Scientist: The target is a corrinoid adenosyltransferase from Bacteroidota, an enzyme that makes the adenosylated form of vitamin B12. The binder is a 67-residue minibinder.
Target sequence: MKIYTKRGDQGQTDLIGGSRVSKNHIRIEAYGSIDELNSWMGLIRSFPDELQINEDIIFIQGVLFNIASFLATDERANAKKSTNKTYSFVDKIKFLENKIDFINNELPALKNFIIQGGNIQSSYTHIARSVCRRAERKIIGLSQEFETDKNLIIFVNRLSDYLFSLARFINYKQNVEEIIIKNEL
Starting binder: MSELDKELAEKLAMIDPSKGTVYRLIRENNPGASIEEILKEVKIFVNMEDMQLFKAVAEEYIEKAKQ

This is the structural model for those sequences.
């Protein structure tokens, strides 16, 4: 697939599997959002690896690459692709949950909303979290029209929780105080 | 969908728009399920930062469903 093709100049692009679609196609919006998220993940790991998280982020980026591939592939082509037949998100979700638990065991309990910001790596991590939540919404929108693996959606959901915890962890380890907004119910 | 279902989906959407959508999708696939049963499935998709708000809404509507 070329980034630019003359056949797609009328707002169409080729999907994996040879199907033609408009550029407003809900698959394009979903996998484009995952591609953007993956770029932000790359930025987060460009900082010195003081917390030893870069291998985890590279692993997550590999999963995001496969998610983008699944989202770009129409249902007819999915039956033919061997790389899609055996891929499972269950262990990837567990990986995220284990990392979240590790981080949160070191953090103070959070009873209130926090204001995003502080350390610059933490700030970018919160941007990635917001992008991840937007990608989740687009994938759920896609799932209204096309069958989508529930565990793919759960992975993206859990990834935003990981990014939230990581952003807090970065500030905590850098001795940056969280700014709290009290949520009076 | 019942009127209570519609109201609940709207309240969930105020927390996160996709969670109103998730509620509606689960209800469509489970027309006979209780509100509590559907909320149990929706919870799987609730981000941890929204969990307190979700639980407050869930408790309210589980109680309303008993009336």
């Amino acid at each position: 697939m070329k980034i630019y093709t003359k056949r797609g100049d009328q707002g169409q692009t080729d999907l994996i599997g040879g199907s033609r679609v408009s550029k407003n196609h809900i698959r394009i919006e979903a996998y484009g959002s995952i591609d953007e998220l993956n770029s932000w993940m790359g930025l987060i790991r460009s900082f010195p690896d003081e917390l030893q998280i870069n291998e985890d982020i590279i692993f997550i980026q590999g999963v995001l690459f496969n998610i983008a591939s699944f989202l770009a592939t129409d249902e007819r082509a999915n039956a033919k692709k061997s790389t899609n037949k055996t891929y499972s998100f269950v262990d990837k979700i567990k990986f995220l949950e284990n990392k979240i638990d590790f981080i949160n065991n070191e953090l103070p309990a959070l009873k209130n909303f926090i204001i995003q910001g502080g350390n610059i790596q933490s700030s970018y991590t919160h941007i990635a979290r917001s992008v991840c939540r937007r990608a989740e919404r687009k994938i759920i929108g896609l799932s209204q029209e096309f069958e989508t693996d529930k565990n793919l959606i759960i992975f993206v959901n859990r990834l935003s929780d990981y990014l939230f915890s990581l952003a807090r962890f970065i500030n905590y380890k850098q001795n940056v105080e969280e700014i709290i907004i009290k949520n009076e119910l | 969908m019942s009127e209570l279902d519609k109201e609940l989906a709207e309240k969930l959407a105020m927390i996160d728009p996709s969670k109103g959508t998730v509620y509606r999708l689960i209800r469509e696939n489970n027309p006979g399920a209780s509100i509590e049963e559907i909320l149990k499935e929706v919870k799987i998709f609730v981000n941890m930062e929204d969990m307190q708000l979700f639980k407050a809404v869930a408790e309210e509507y589980i109680e309303k469903a008993k009336q």
Where does the binder sit?

Colleague: Mostly on target helices. The site mixes charged residues (Arg129, Arg133, Glu136, Arg137, Lys150, Arg158, Asp161) with greasy ones (Ile140, Ile153, Ile154, Phe164). Everything here, poses and binding effects alike, is computed; nothing has been measured. Swaps join the incumbent only when predicted binding improves.

Scientist: The first step combines Lys19Leu, Asn47Tyr and Asp50Tyr. What do the old residues do?

Colleague: On binder helix 2, Lys19 forms a salt bridge with target Glu136. Asn47, in a loop, hydrogen-bonds to Arg133, Ser160 and the backbone of Asn157, and Asp50 on helix 4 pairs with Arg133. With all three swapped, predicted binding is far weaker, and the model no longer gives a pose to trust. Two salt-bridging charges are gone, which probably hurts, but the swaps can't be separated. The starting design stays the incumbent.

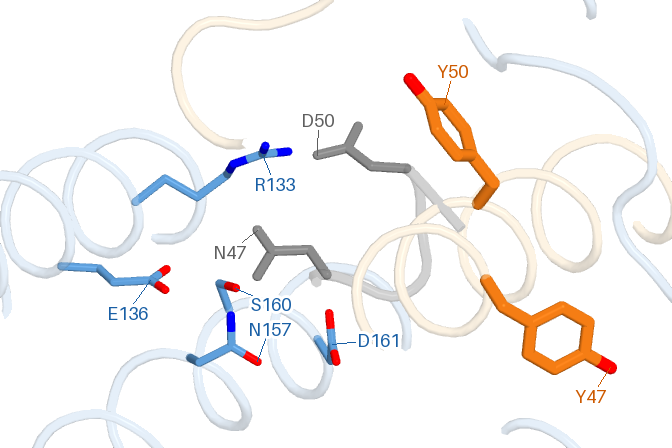
Asn47Tyr and Asp50Tyr laid onto the earlier pose, with old side chains gray, new ones orange, and target Arg133, Glu136, Asn157, Ser160 and Asp161 blue. Here and below, any dashes link polar atoms that lie close in one sampled model; the text goes by what most predictions agree on, which may be fewer bonds.

Scientist: Next, Ser18Tyr, Lys19Arg and Val46Lys. Ser18 is on helix 2, against target Arg137 and Ile140. And Val46?

Colleague: It sits in the loop and has only a slight contact with Asn157. This variant is much less likely to bind, by the model, and its new contacts can't be read. Tyrosine is far larger than serine, so crowding at position 18 is one possible reason. The incumbent is unchanged.

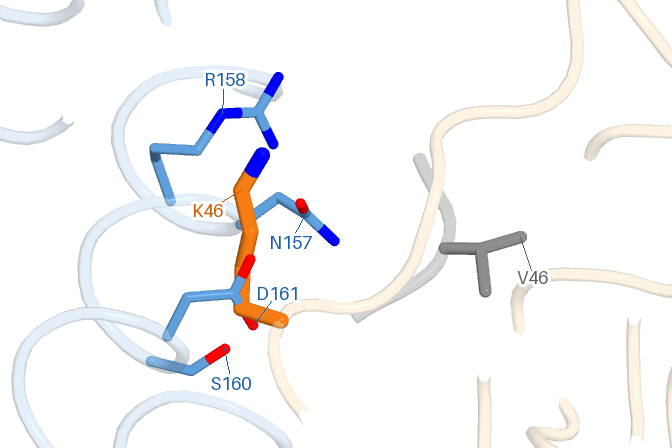
Val46Lys laid onto the earlier pose, with target Asn157, Arg158, Ser160 and Asp161.

Scientist: Then Ile44Met with Glu49Leu. What do those two hold?

Colleague: Ile44, on helix 3, lies against target Ile154, and its backbone hydrogen-bonds to Arg158. Glu49, on helix 4, makes salt bridges with Arg129 and Arg133 and also rests on Phe164. Together the swaps make predicted binding much weaker, with no reliable pose. Losing Glu49's charge beside two arginines may be part of it. Neither swap is kept.

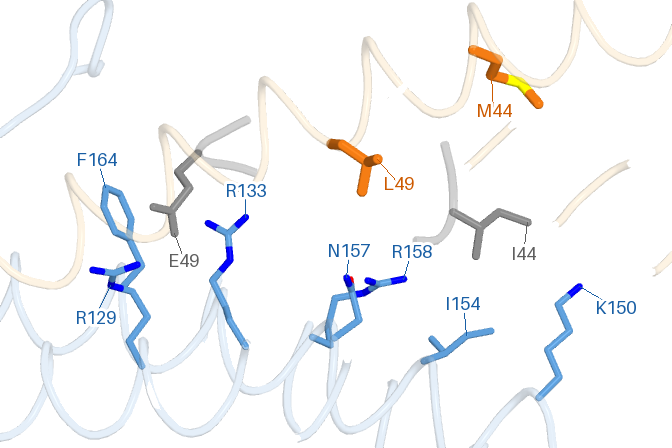
Glu49Leu and Ile44Met laid onto the earlier pose, with target Arg129, Arg133, Lys150, Ile154, Asn157, Arg158 and Phe164.

Scientist: The following step pairs Lys19Arg with Met48Arg. Lys19 still bridges to Glu136. What about Met48?

Colleague: It starts helix 4, touching target Asp161, Phe164 and Ser165, with a backbone hydrogen bond to Asp161. The pair comes out far less likely to bind, by the model, and no contacts can be trusted. Arginine keeps the positive charge at 19, while at 48 it puts a charge where a greasy side chain met Phe164, so Met48Arg is the likelier culprit, though unproven. The incumbent stands.

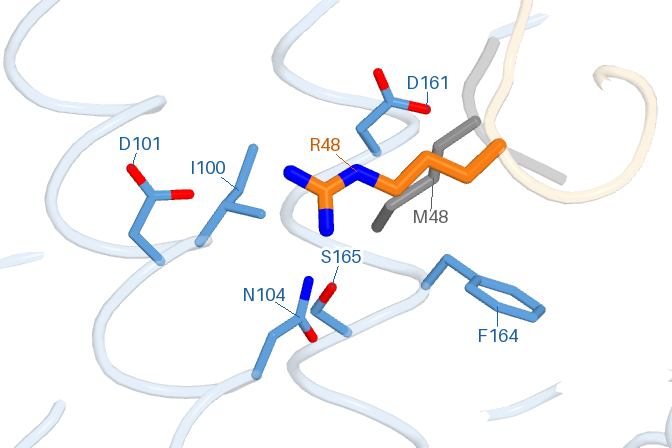
Met48Arg, with target Ile100, Asp101, Asn104, Asp161, Phe164 and Ser165.

Scientist: Now Glu49Leu returns, this time with Leu53Gln. Does Leu53 touch anything?

Colleague: Nothing steadily; it is further along helix 4. Here predicted binding is stronger, and both swaps enter the incumbent. Leu49 keeps the contact with Phe164 but gives up both salt bridges. Asp50 also loses its bridge to Arg133, and Asn47 gains a hydrogen bond to Asp161. Leucine's greasy side chain plausibly suits Phe164, but Gln53, still without a steady contact, may share the credit.

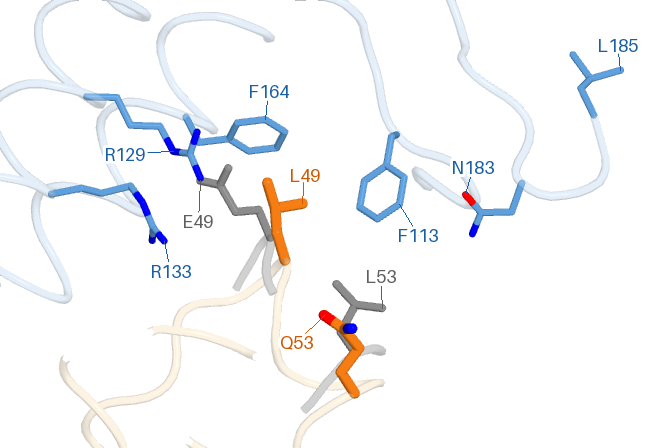
Glu49Leu and Leu53Gln, with target Phe113, Arg129, Arg133, Phe164, Asn183 and Leu185.

Scientist: Glu41Lys and Met48Gln come next. Glu41 is on helix 3.

Colleague: There it forms a salt bridge with target Lys150, while Met48 still touches Asp161 and Phe164. The double swap weakens predicted binding sharply, and the pose is lost. Lysine at 41 would face another positive charge, a likely problem, though Met48Gln may contribute. The incumbent keeps Glu41 and Met48.

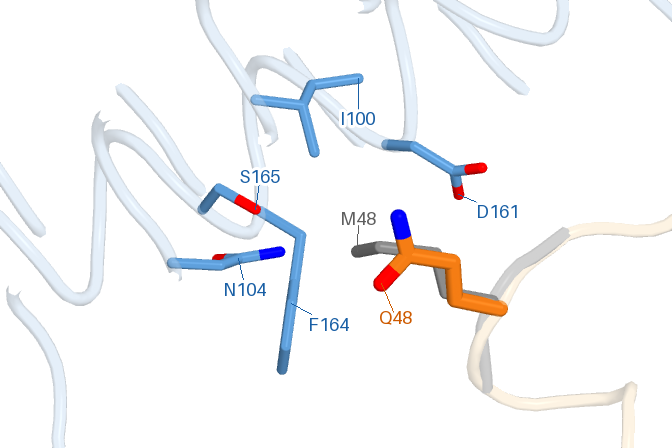
Met48Gln laid onto the earlier pose, with target Ile100, Asn104, Asp161, Phe164 and Ser165.

Scientist: What about Phe45Gly, Asn47Tyr and Met48Tyr, three near neighbors?

Colleague: Phe45, on helix 3, rests against Lys150, Ile153 and Ile154, and its backbone hydrogen-bonds to Asn157. Asn47 and Met48 hold the contacts already described. All three together are much less likely to bind, by the model, with no dependable pose. Glycine has no side chain to cover the isoleucines, which probably matters, but the step can't rank the three. None is carried forward.

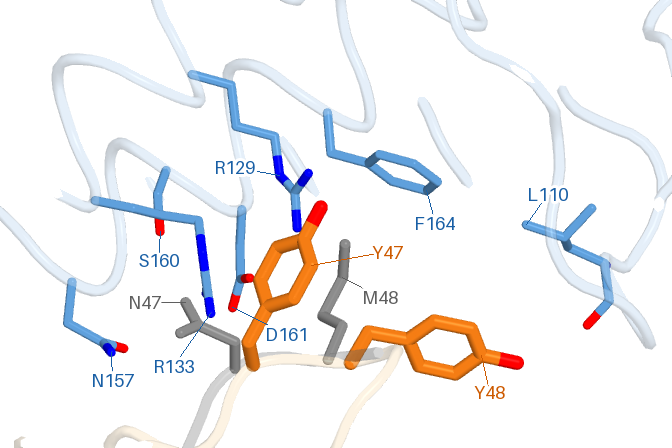
Asn47Tyr and Met48Tyr laid onto the earlier pose, with target Leu110, Arg129, Arg133, Asn157, Ser160, Asp161 and Phe164.

Scientist: Phe45Arg, alone, tests that position directly.

Colleague: It does, and the predicted loss is large; again the pose can't be trusted. Arginine replaces a greasy ring beside two isoleucines and brings a positive charge near Lys150, so a mismatch is the natural inference. Phe45 stays.

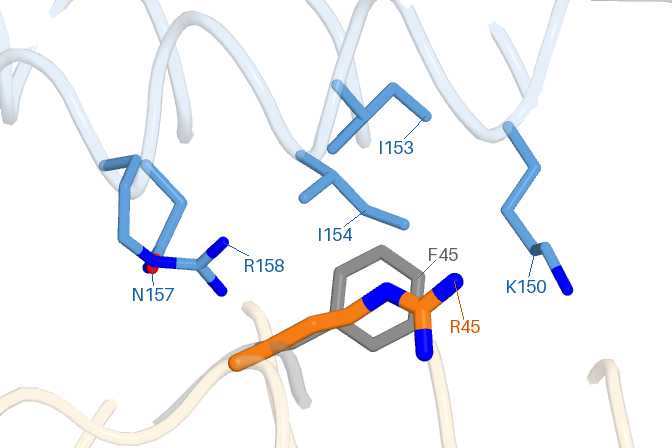
Phe45Arg laid onto the earlier pose, with target Lys150, Ile153, Ile154, Asn157 and Arg158.

Scientist: Another single swap: Ser18Gln. In the incumbent, Ser18 rests against Arg137.

Colleague: Even this modest change leaves predicted binding far weaker, without a clear pose. Glutamine is polar like serine but longer, so size is the likelier trouble, in keeping with the tyrosine step. Serine remains.

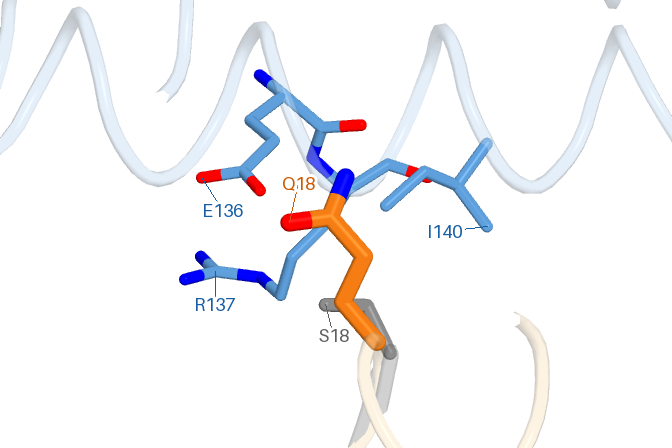
Ser18Gln laid onto the earlier pose, with target Glu136, Arg137 and Ile140.

Scientist: Val22Leu and Glu41Trp are next. Val22 is on helix 2, touching Ile140, and Glu41 pairs with Lys150.

Colleague: The model makes this pair far less likely to bind and offers no usable contacts. Tryptophan has no negative charge to offer Lys150, a plausible cause, but Val22Leu is not cleared. The incumbent is as before.

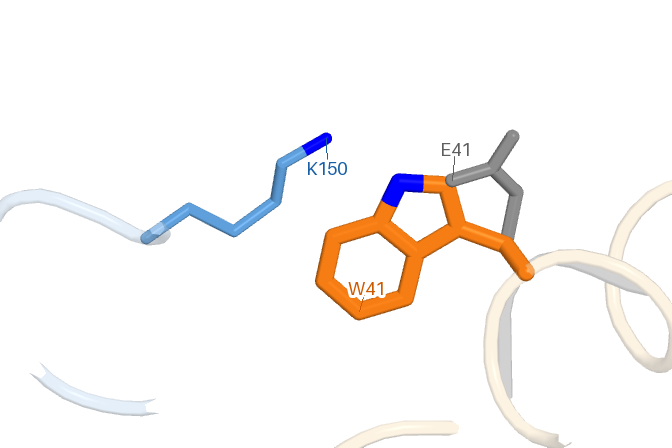
Glu41Trp laid onto the earlier pose, with target Lys150.

Scientist: Lys19Gln, on its own?

Colleague: Lys19 has its salt bridge with Glu136 to lose. Predicted binding drops steeply, and the pose goes with it. Glutamine is polar but uncharged, so the missing charge is the likely reason. Arginine failed here only alongside other swaps, so whether it could serve is open. Lysine stays.

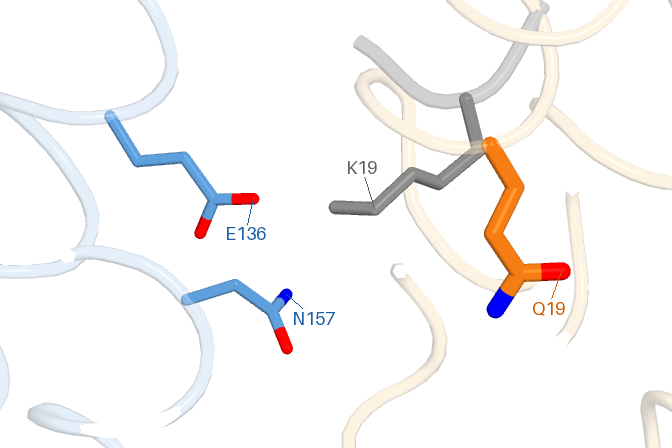
Lys19Gln, with target Glu136 and Asn157.

Scientist: Then Thr21Asn, Asn47Tyr and Leu49Val. Thr21 sits on helix 2 against Ile140 and Gln144, and Leu49 touches Phe164.

Colleague: Meanwhile Asn47 hydrogen-bonds to Arg133, Ser160, Asp161 and the backbone of Asn157. The trio is much weaker in predicted binding, with no settled pose. Tyrosine is a bulky stand-in for asparagine and may not keep that network, but the other two swaps could also be to blame. All three are dropped.

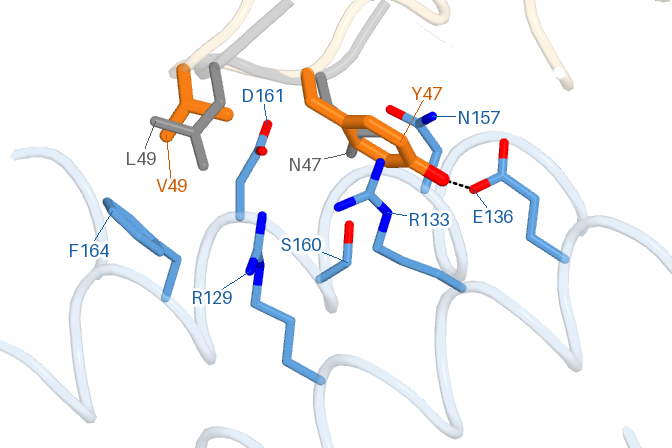
Asn47Tyr and Leu49Val, with target Arg129, Arg133, Glu136, Asn157, Ser160, Asp161 and Phe164.

Scientist: Ile44Met comes back alone, on an incumbent that already has Leu49 and Gln53.

Colleague: Ile44 still touches Ile154, with its backbone bonded to Arg158. This time predicted binding is stronger, and Met44 is kept. It holds the same contacts, while Ser18 loses its touch on Arg137. Methionine is also greasy, so it fits beside Ile154, but that doesn't explain the gain. Nor do contacts explain why Met44 and Leu49 failed together earlier, without Gln53.

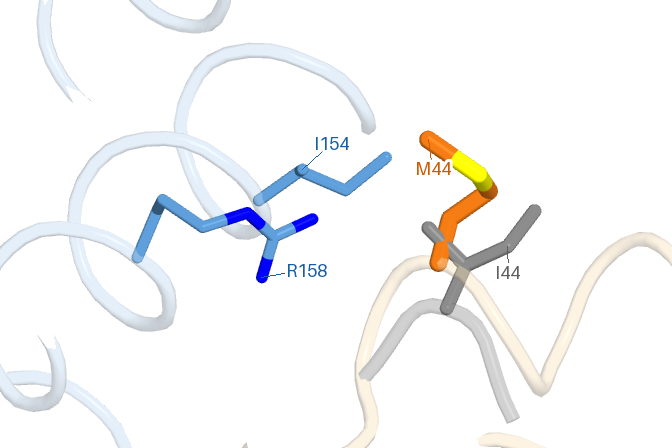
Ile44Met, with target Ile154 and Arg158.

Scientist: Glu28Lys, Val46Ile and Lys55Glu: does any of these old residues matter at the interface?

Colleague: Glu28 and Lys55 have no steady target contact, and Val46 only grazes Asn157, Arg158 and Asp161. Yet the set is more likely to bind, by the model, and all three swaps join the incumbent. The listed contacts are unchanged, so they don't explain the gain or say which swap brings it.

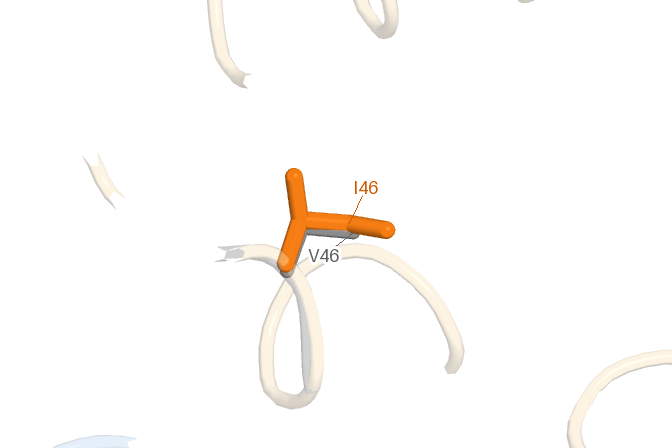
Val46Ile, with no target residue close enough to be drawn.

Scientist: Glu41Lys again, now with Met44Gln.

Colleague: Glu41 has its bridge to Lys150, and Met44 its place by Ile154. Predicted binding is weaker, though the pose survives. Gln44 keeps both of its predecessor's contacts, but Lys41 has no steady one. Like charges at 41 and Lys150 probably repel, though Met44Gln may add to the loss. The incumbent keeps Glu41 and Met44.

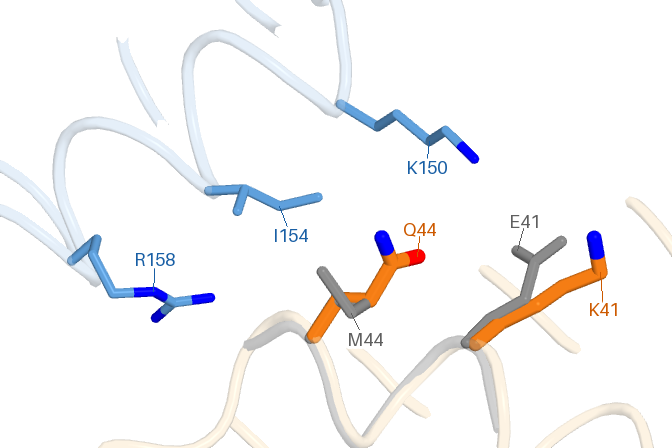
Met44Gln and Glu41Lys, with target Lys150, Ile154 and Arg158.

Scientist: Leu25Met, on helix 2, where leucine rests on Gln144?

Colleague: Predicted binding is essentially unchanged. Met25 shifts its contact to Ser143; one flexible greasy side chain seems to stand in for another. With no gain, leucine stays.

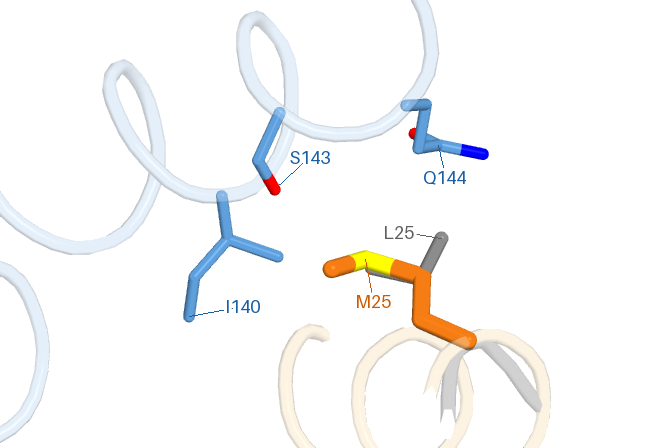
Leu25Met, with target Ile140, Ser143 and Gln144.

Scientist: Phe45Leu with Asn47Leu makes both positions leucine.

Colleague: Phe45 covers Ile153 and Ile154, and Asn47 now also hydrogen-bonds to Asn157's side chain. The pair is far less likely to bind, by the model, and its pose is unreliable. Leucine can't hydrogen-bond through its side chain, so losing Asn47's network is a likely cause, with Phe45Leu a possible partner. Neither is kept.

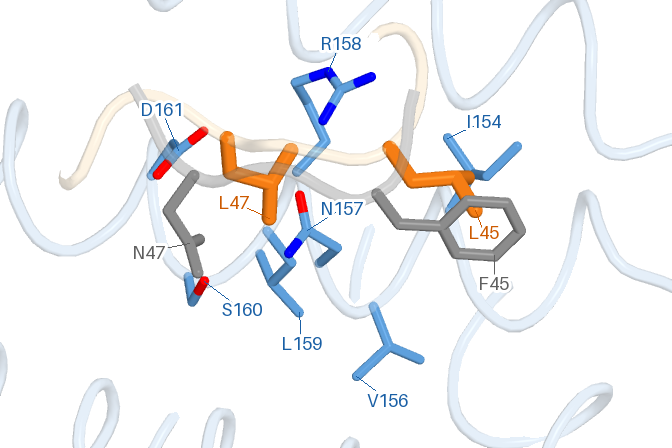
Asn47Leu and Phe45Leu laid onto the earlier pose, with target Ile154, Val156, Asn157, Arg158, Leu159, Ser160 and Asp161.

Scientist: And Leu25Tyr?

Colleague: Predicted binding is weaker, with only faint contact left to Ser143 and Gln144. Tyrosine's larger, stiffer ring probably suits this spot less than leucine or methionine. Leu25 remains.

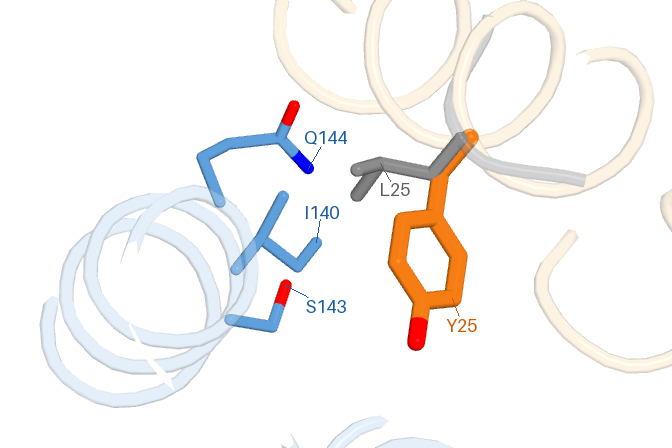
Leu25Tyr, with target Ile140, Ser143 and Gln144.

Scientist: So which design finishes as the best?

Colleague: The one carrying Glu28Lys, Ile44Met, Val46Ile, Glu49Leu, Leu53Gln and Lys55Glu. Its predicted binding is far stronger than the starting design's, in a pose the model is confident about.
Final binder: MSELDKELAEKLAMIDPSKGTVYRLIRKNNPGASIEEILKEVKMFINMLDMQQFEAVAEEYIEKAKQ

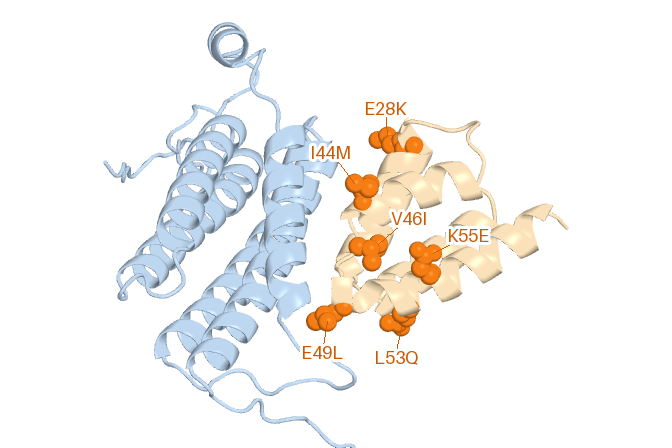
The whole final complex, target pale blue and binder pale orange, with side chains that differ from the start as orange spheres.

Scientist: What does this target want from a binder?

Colleague: The predictions favor a greasy aromatic at 45 against Ile153 and Ile154; arginine fails there alone. They favor lysine at 19 for Glu136, and a small serine at 18. Position 25 accepts leucine or methionine, but tyrosine is worse. Less certainly, because the swaps came in groups, they favor a negative charge at 41 for Lys150, asparagine at 47 for its hydrogen bonds, and methionine at 48 by Asp161 and Phe164. Leucine at 49 by Phe164 and methionine at 44 by Ile154 look good alongside Gln53. What to avoid is bulk at 18, a positive charge at 41, and tyrosine or leucine at 47. Gains can also come with swaps that barely meet the target, and there the contacts offer no lesson.